# Swaps in a minibinder against a Microvirga dehydrogenase

The target is a dehydrogenase from Microvirga, or possibly one domain of it.

Target sequence: MSRFNAMQAEACYDQIEQDIIRAYVQLALTPDHADGSRTIRLAQFGAVEVRLSEAPLEDTPPTVPPFWVEIYSYESDSIVDSCGCFEFDEDELSAAVELVIEAQQGQLLH

Starting binder sequence: MRLELLDVEIVDPFVDEEGNRVISFLVVERDVETGELYRSIVDARLIRRGRRVIELNAEAGELLRRRARRRAQ

Folding the sequences together gives this model.
Amino acid sequence: MSRFNAMQAEACYDQIEQDIIRAYVQLALTPDHADGSRTIRLAQFGAVEVRLSEAPLEDTPPTVPPFWVEIYSYESDSIVDSCGCFEFDEDELSAAVELVIEAQQGQLLH
Amino acid sequence: MRLELLDVEIVDPFVDEEGNRVISFLVVERDVETGELYRSIVDARLIRRGRRVIELNAEAGELLRRRARRRAQ
């Protein structure tokens, strides 16, 4: 049981990390005027949806992160948690993955 | 011409000779005018230079840098 769970937990981390990087690539490839979208849906866990958002270009101070991993709740129709990323360095990517893991675990039932 | 992004799918993750994790993506785009599909590979290389950063291939990286420069103004 515990060995199997540890293997699933590591696979979950890697998968979530890959999903975040995939969304980052999607944003990189989206033209400024293509579909007007600045948000990529990463995943959905029960009543929450995970998004990667790019902050609007105008009026965004250089001290504000350009990228945000966000947890959207369908129940409250609002963003209930988020973390900002400038370039997804080691700490930022790890924090984003942990945020998503926490959201996923919060939606699981035994 | 004008390409619409349809899909980005993980294809073949590996570790390069320097120990960097590389995640390869199959990118599918559609020409908005003709409907024709184009497929390409984008590598996201996780490079450590005092800290880990994501390095994309030149084209994707340039698009991100262009948008970042516009925001910095």

All structures and binding outcomes here are computed predictions, and none has been measured.

## R52K

What does R52K, in the binder's fourth strand, do to binding?

Result: Predicted binding is about unchanged, so the starting design remains the current lead. R52 forms a salt bridge with target E17, plus packing and a backbone hydrogen bond with target E90. K52 keeps the charge but only grazes target Y24 and E87, and binder I54 loses its packing on target I21. The arginine's contacts appear dispensable.

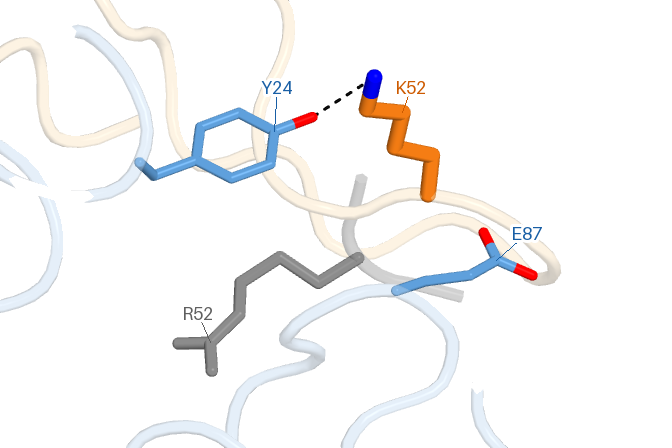
R52K, with the old binder laid onto the new pose, showing the old side chain in gray, the new one in orange and target Y24 and E87 in blue. In every panel, a dashed line is a polar contact in that particular model; a bond that most other predictions lack is treated as absent in the text.

## R71K

Were the binder to carry R71K, how would it fare against the current lead?

Result: It is predicted to be on par, and the swap is not kept. R71, in a loop near the binder's C-terminus, rests against target L57, T60 and P66. The shorter lysine finds no lasting partner, and binder L63 comes away from target L29. These contacts seem to contribute little.

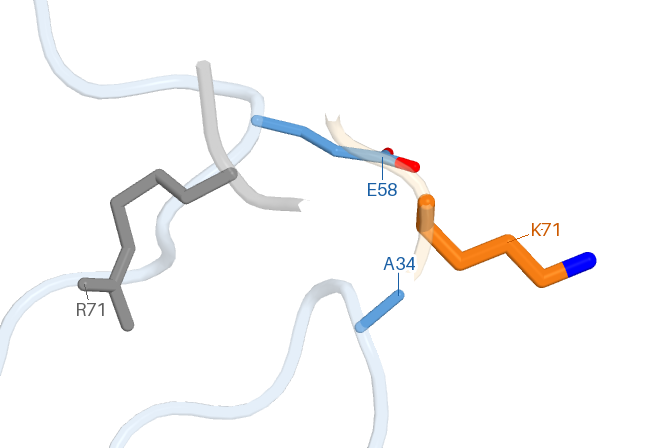
R71K near target A34 and E58, with the old binder laid onto the new pose.

## V27I and L56V

Is binding impaired by V27I together with L56V?

Result: Yes, predicted binding is impaired, and the current lead stays. Binder V27, in the second strand, packs against target L29, while loop residue L56 brushes target Y24, V25 and A28. Both swaps keep hydrophobic character but alter size, which may spoil the fit. The variant cannot be placed reliably on the target, so its contacts cannot identify a culprit.

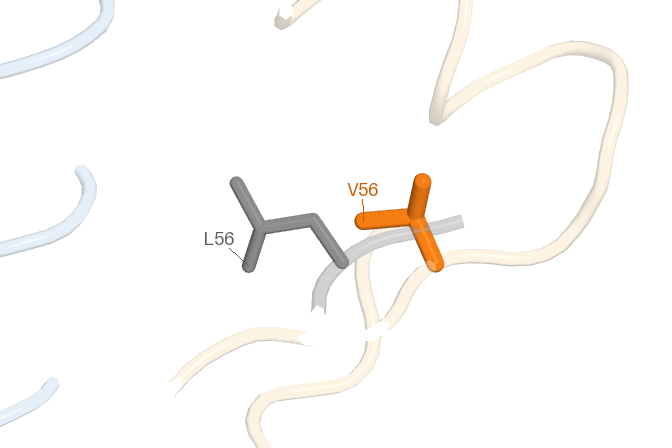
L56V, with the old binder superposed on the new pose and no target residue near enough to draw.

## R52V

Is R52V likely to hurt the interaction with the target?

Result: No, the modelled interaction stays about the same, and the current lead is retained. Valine gives up the arginine's links to target E17 and E90 without making a stable contact of its own, and binder L63 loses target L29. Since both lysine and a small, uncharged residue are tolerated, position 52 probably does not need a positive charge.

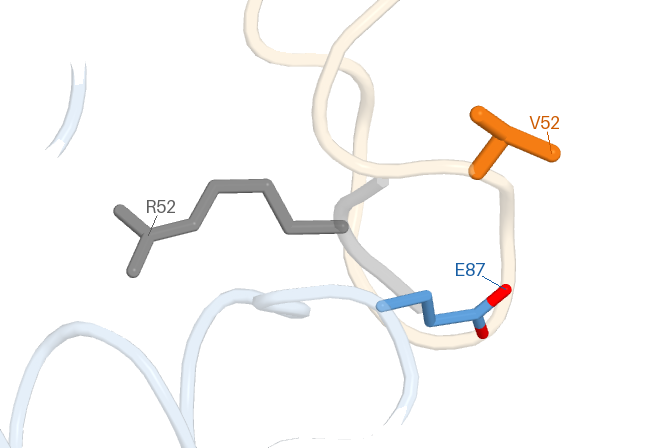
R52V beside target E87, with the old binder laid onto the new pose.

## L3M and R70I

True or false: would L3M with R70I favor binding relative to the current lead?

Result: False; the pair is predicted to disfavor binding and is dropped. Binder L3, in the first strand, has no consistent target contact, whereas loop residue R70 forms a salt bridge with target D32. Isoleucine cannot pair with that carboxylate. This is a plausible cause, but the variant's pose is uncertain and neither swap is tested alone.

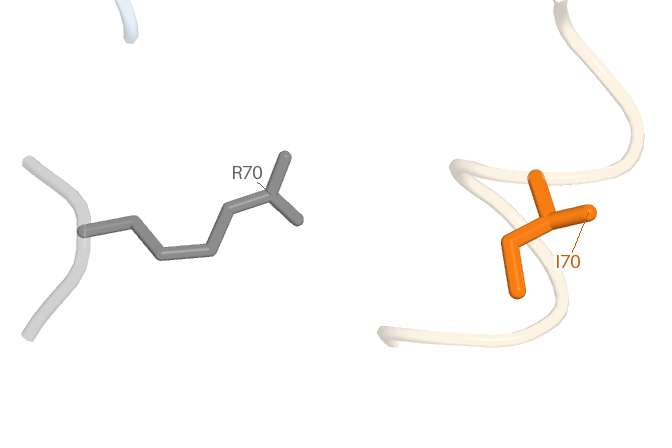
R70I, with the old binder superposed on the new pose and no target residue within drawing range.

## L3I and L5Y

What is the verdict on L3I with L5Y: a help, a hindrance or neither?

Result: A hindrance to predicted binding, so neither is kept. Binder L3 has no regular partner, but its strand neighbor L5 lies against target Q26 and L29. A bulkier, more polar tyrosine may fit that patch of helix poorly. No dependable pose emerges to confirm this, and L3I could also contribute.

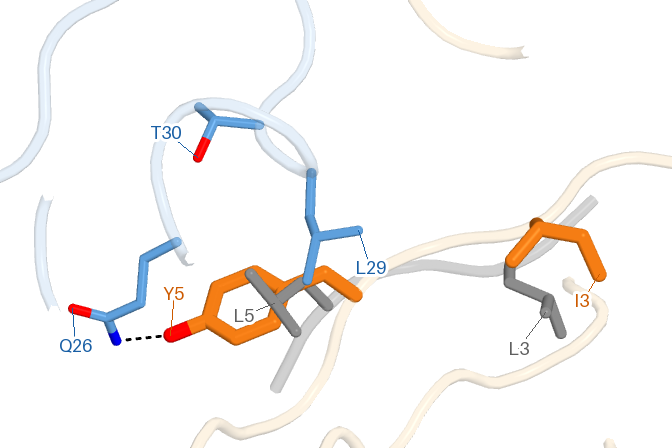
L5Y and L3I with target Q26, L29 and T30.

## V8K and I10Q

What do V8K and I10Q together do to binding?

Result: They impair predicted binding and are discarded. In the binder's first strand, V8 nestles against target R22, V25 and Q26, and I10 against target Q18. Both swaps replace hydrophobic side chains with polar ones, and lysine would bring a positive charge near target R22. Poorer packing or repulsion could be responsible, although the variant has no trustworthy pose to inspect.

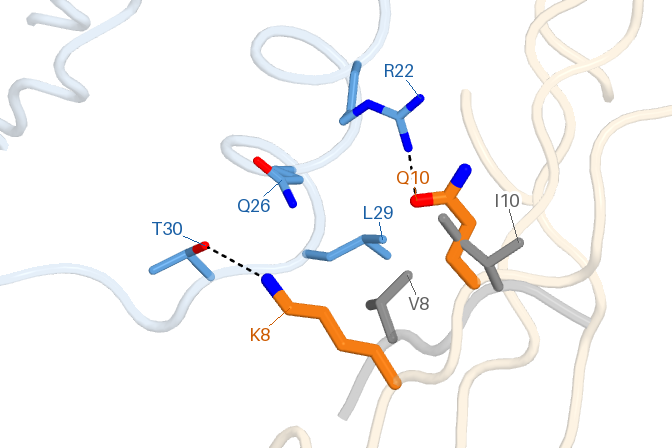
V8K and I10Q with target R22, Q26, L29 and T30, the old binder laid onto the new pose.

## R67K and R70L

Were the binder to carry R67K and R70L, how would it compare with the current lead?

Result: It is predicted to fare far worse, and the current lead stands. Binder loop residue R67 hydrogen-bonds to the backbone of target L27 and T30, leans on target D32 and forms a salt bridge with target E54. Binder R70 pairs with target D32.

Lysine offers fewer hydrogen-bonding options than arginine, and leucine's side chain offers none. Weakening these neighboring links together may explain the loss, but the new binding geometry is unresolved.

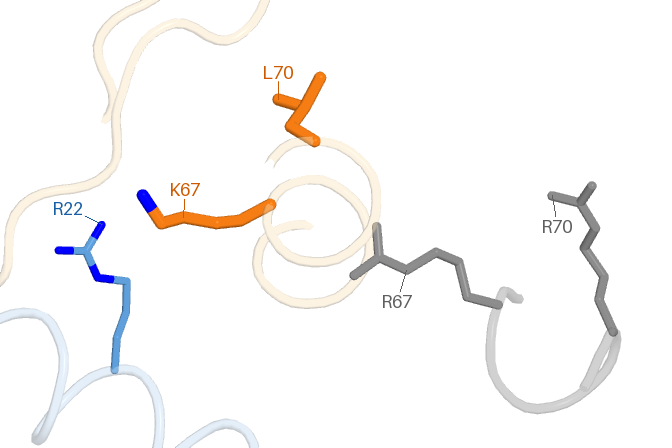
R67K and R70L with target R22, the old binder superposed on the new pose.

## D12E and I54A

Is binding impaired by D12E with I54A?

Result: Yes, predicted binding is greatly impaired, and both are rejected. Binder D12, in the first strand, makes no stable target contact. I54, in the fourth, fits against target I21, Y24 and F88. Alanine would leave much of that hydrophobic patch uncovered, making it the likelier cause, though the swaps come together and the variant cannot be placed with confidence.

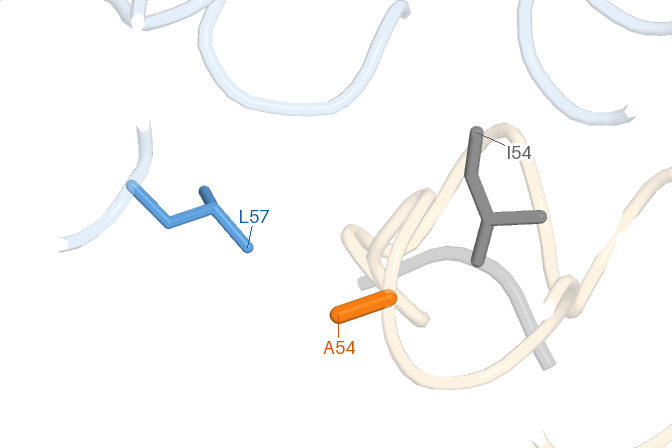
I54A with target L57, the old binder laid onto the new pose.

## L5S and V53N

Are L5S and V53N likely to hurt the interaction?

Result: Yes, they are predicted to hurt it, so the current lead stays. Binder L5 covers target Q26 and L29, and V53, in the fourth strand, sits against target E87. Serine and asparagine offer less nonpolar surface, which may loosen both sites. With the new pose in doubt, the actual losses are unknown.

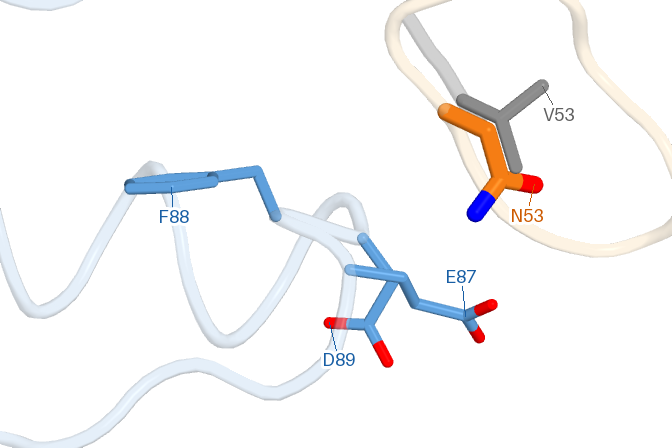
V53N with target E87, F88 and D89.

## R67F

True or false: would R67F favor binding relative to the current lead?

Result: False; predicted binding is essentially unaffected, and the swap is not adopted. The arginine's contacts with target L27, T30, D32 and E54 give way to phenylalanine packing against target L29, while binder I54 loses target I21. Hydrophobic contact may compensate for the polar network, or that network may matter little. Either way, losing arginine 67 seems insufficient by itself to explain the R67K and R70L outcome.

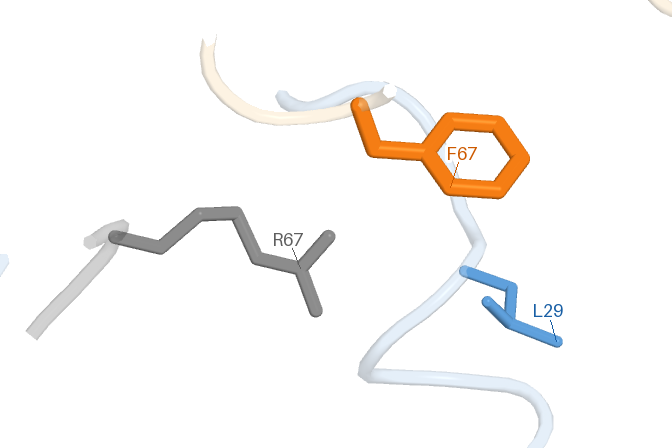
R67F beside target L29, with the old binder superposed on the new pose.

## F25Y and R52D

Are F25Y and R52D together a help, a hindrance or neither?

Result: A large hindrance in the prediction, and neither is kept. Binder F25, in the second strand, lies across target I21, R22 and V25, where tyrosine's hydroxyl could be costly to bury. Binder R52 tolerates lysine and valine, but aspartate would put a negative charge near target E17 and E90. Either change could do harm, and there is no reliable pose to distinguish them.

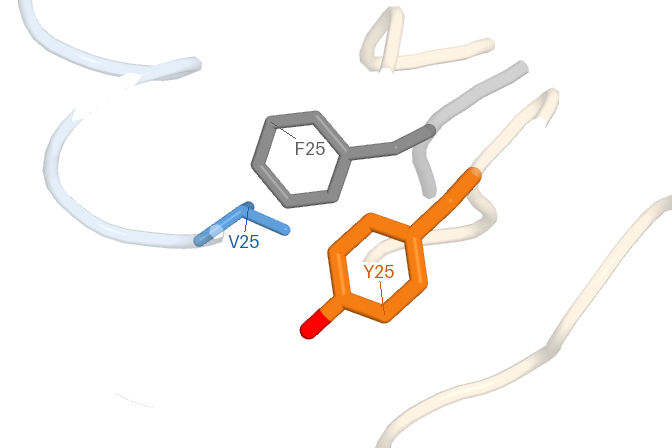
F25Y beside target V25, with the old binder laid onto the new pose.

## I10P and P13S

What do I10P and P13S together do to binding?

Result: They enhance predicted binding, and this variant becomes the current lead. In the binder's first strand, P10 packs against target Q18 just as I10 does. P13 skims that same residue, while S13 has no lasting contact. The contacts do not explain the gain. Because proline restricts the backbone, relocating it may give the strand a more suitable shape.

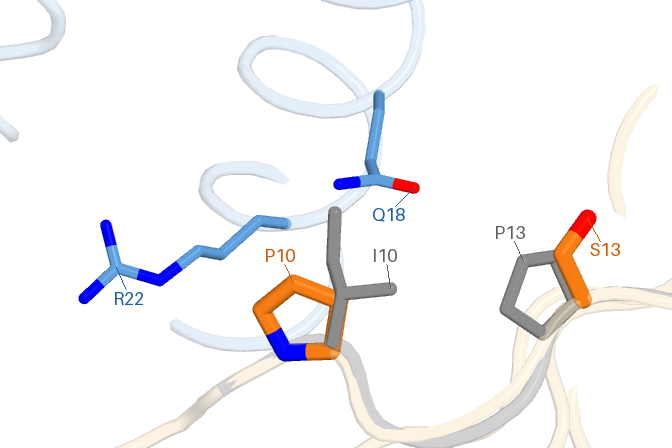
I10P and P13S with target Q18 and R22.

## S13V and I54V

Were the binder to carry S13V and I54V, how would it fare against the current lead?

Result: It is predicted to do far worse, so S13 and I54 remain. Binder position 13 has no steady partner with either side chain. In the current lead I54 rests on target Y24, but V54 only grazes target A28, and the binder adopts a different pose. As with I54A, a smaller side chain here accompanies a large loss. Bulk at position 54 probably matters, although neither variant isolates it.

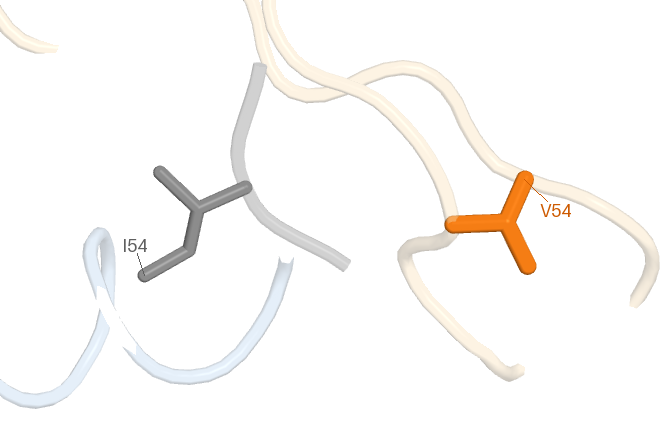
I54V, with the old binder superposed on the new pose and no target residue close enough to show.

## F14Y and R51V

Is binding impaired by F14Y with R51V?

Result: Not at all; predicted binding is enhanced, and both swaps join the current lead. Binder position 14, in the first strand, has no stable target contact before or after. In the fourth strand, R51 lightly touches target E87 and D89, whereas V51 brushes only E87. Binder L64 also loses its packing on target Y24. These contacts do not account for the improvement. Valine's preference for strands might help, but neither swap can be credited alone.

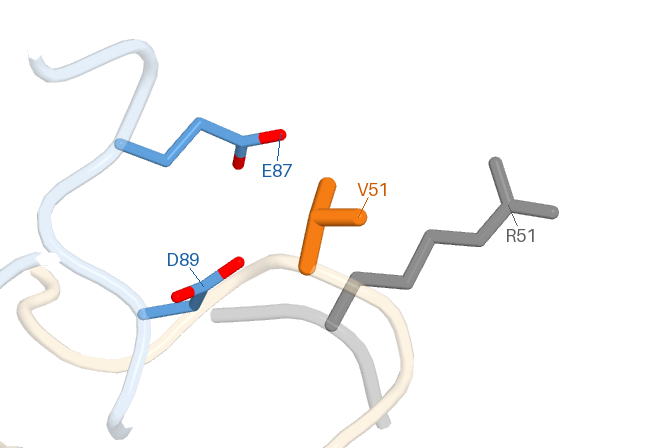
R51V with target E87 and D89.

## V8A and R48W

Are V8A and R48W likely to hurt the interaction?

Result: Yes, they are predicted to hurt it badly and are dropped. Binder A8 keeps the backbone hydrogen bond to target R22 but loses valine's packing against target R22, V25 and Q26. At binder loop position 48, tryptophan gives up arginine's packing and salt bridge with target E90, merely skimming target D89 and E90. Either loss could matter, and a new salt bridge between binder R71 and target E54 evidently does not compensate.

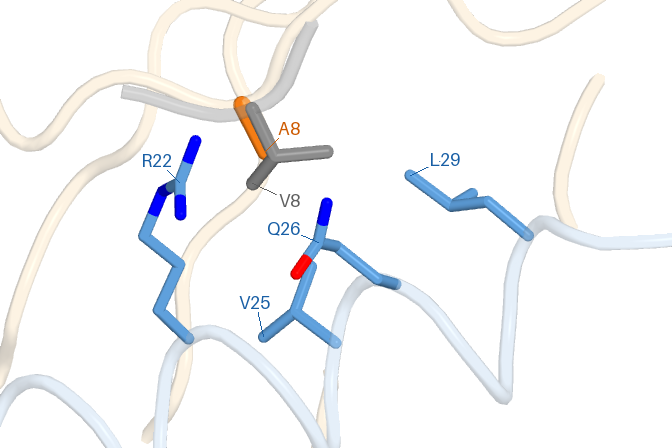
V8A with target R22, V25, Q26 and L29.

## V51Y and R52Y

True or false: would V51Y with R52Y favor binding relative to the current lead?

Result: False; the pair is predicted to disfavor binding and is not carried forward. Binder position 51 trades a glancing contact with target E87 for one with target D89. Binder R52 forms a salt bridge with target E87 in the current lead, while Y52 instead makes packing contacts and backbone hydrogen bonds with target D89 and E90. The lost salt bridge or the bulk of adjacent rings may outweigh these additions, so new contacts alone do not signal a better design.

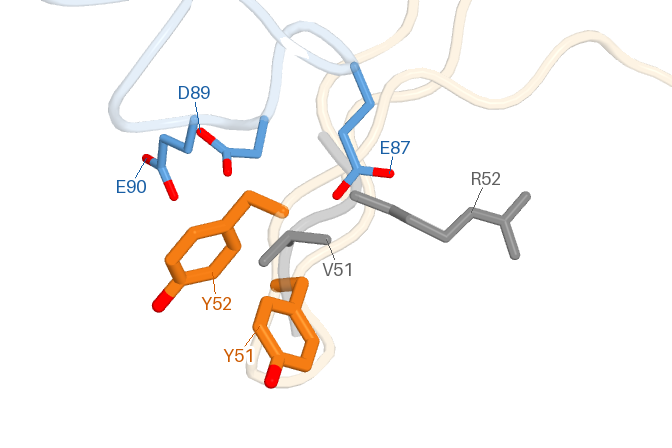
R52Y and V51Y with target E87, D89 and E90.

## I47L

What is the verdict on I47L: a help, a hindrance or neither?

Result: A help to predicted binding, making this variant the current lead. Binder I47, in the third strand, has no consistent target contact, and L47 only just reaches target E90. The pose shifts, however, bringing binder L46 against target L93 and binder V51 against target F88. Leucine branches farther from the backbone than isoleucine, and the benefit probably comes indirectly, through the hydrophobic packing of its neighbors.

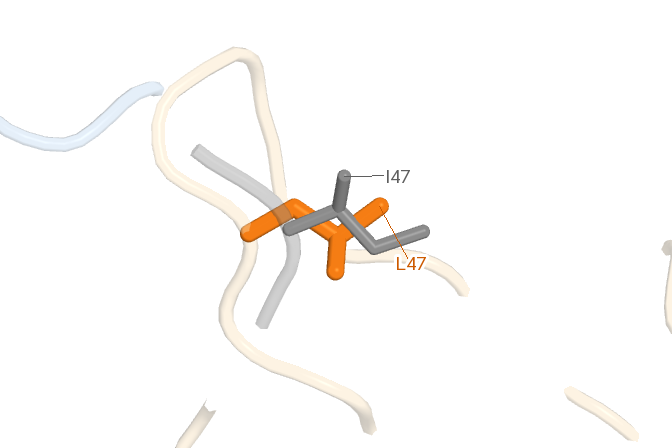
I47L, with no target residue near enough to draw.

## The best design

The best design carries I10P, P13S, F14Y, I47L and R51V. It is predicted to bind far better than the start, and its interface is modelled with confidence.

Final binder sequence: MRLELLDVEPVDSYVDEEGNRVISFLVVERDVETGELYRSIVDARLLRRGVRVIELNAEAGELLRRRARRRAQ

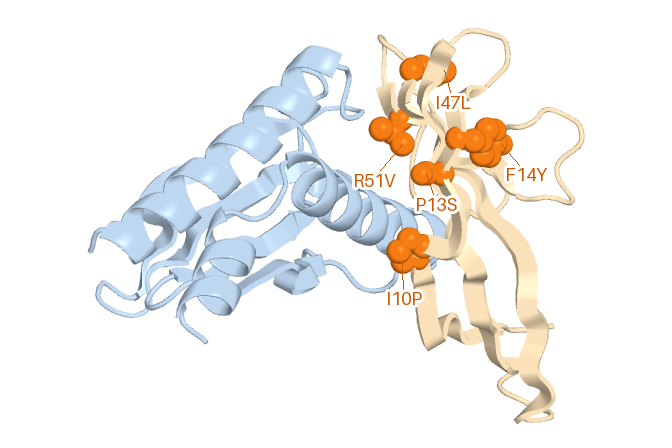
The whole final complex, with the target in pale blue, the binder in pale orange and the side chains that differ from the start as orange spheres.

## What this target wants from a binder

The predictions favor closely fitting hydrophobic side chains along the target helix from Q18 to L29. Binder V8 and F25 cover its middle, around target R22 and V25. Binder P10 and I23 meet target Q18, while binder L5, V27 and V42 gather around target L29. Alongside, binder L46, V51 and V53 supply aliphatic packing for the patch formed by target Y24, F88 and L93.

At the acidic edge, the models favor arginine, with binder R21 pairing with target E17 and binder R48 with target E90. By contrast, the arginines at binder positions 52, 67 and 71 can each be replaced in the starting design with little predicted change. Leucine is preferred to isoleucine at binder position 47, and isoleucine appears worth keeping at 54, although neither is a main contact in the final pose.

The predictions disfavor variants that shrink binder positions 8 or 54, add polar groups at 5, 8 or 25, or put hydrophobic residues in place of R48 or R70. They also disfavor those with aspartate at 52 or adjacent tyrosines at 51 and 52. All these cautions come from paired swaps, so the part played by each position remains an inference.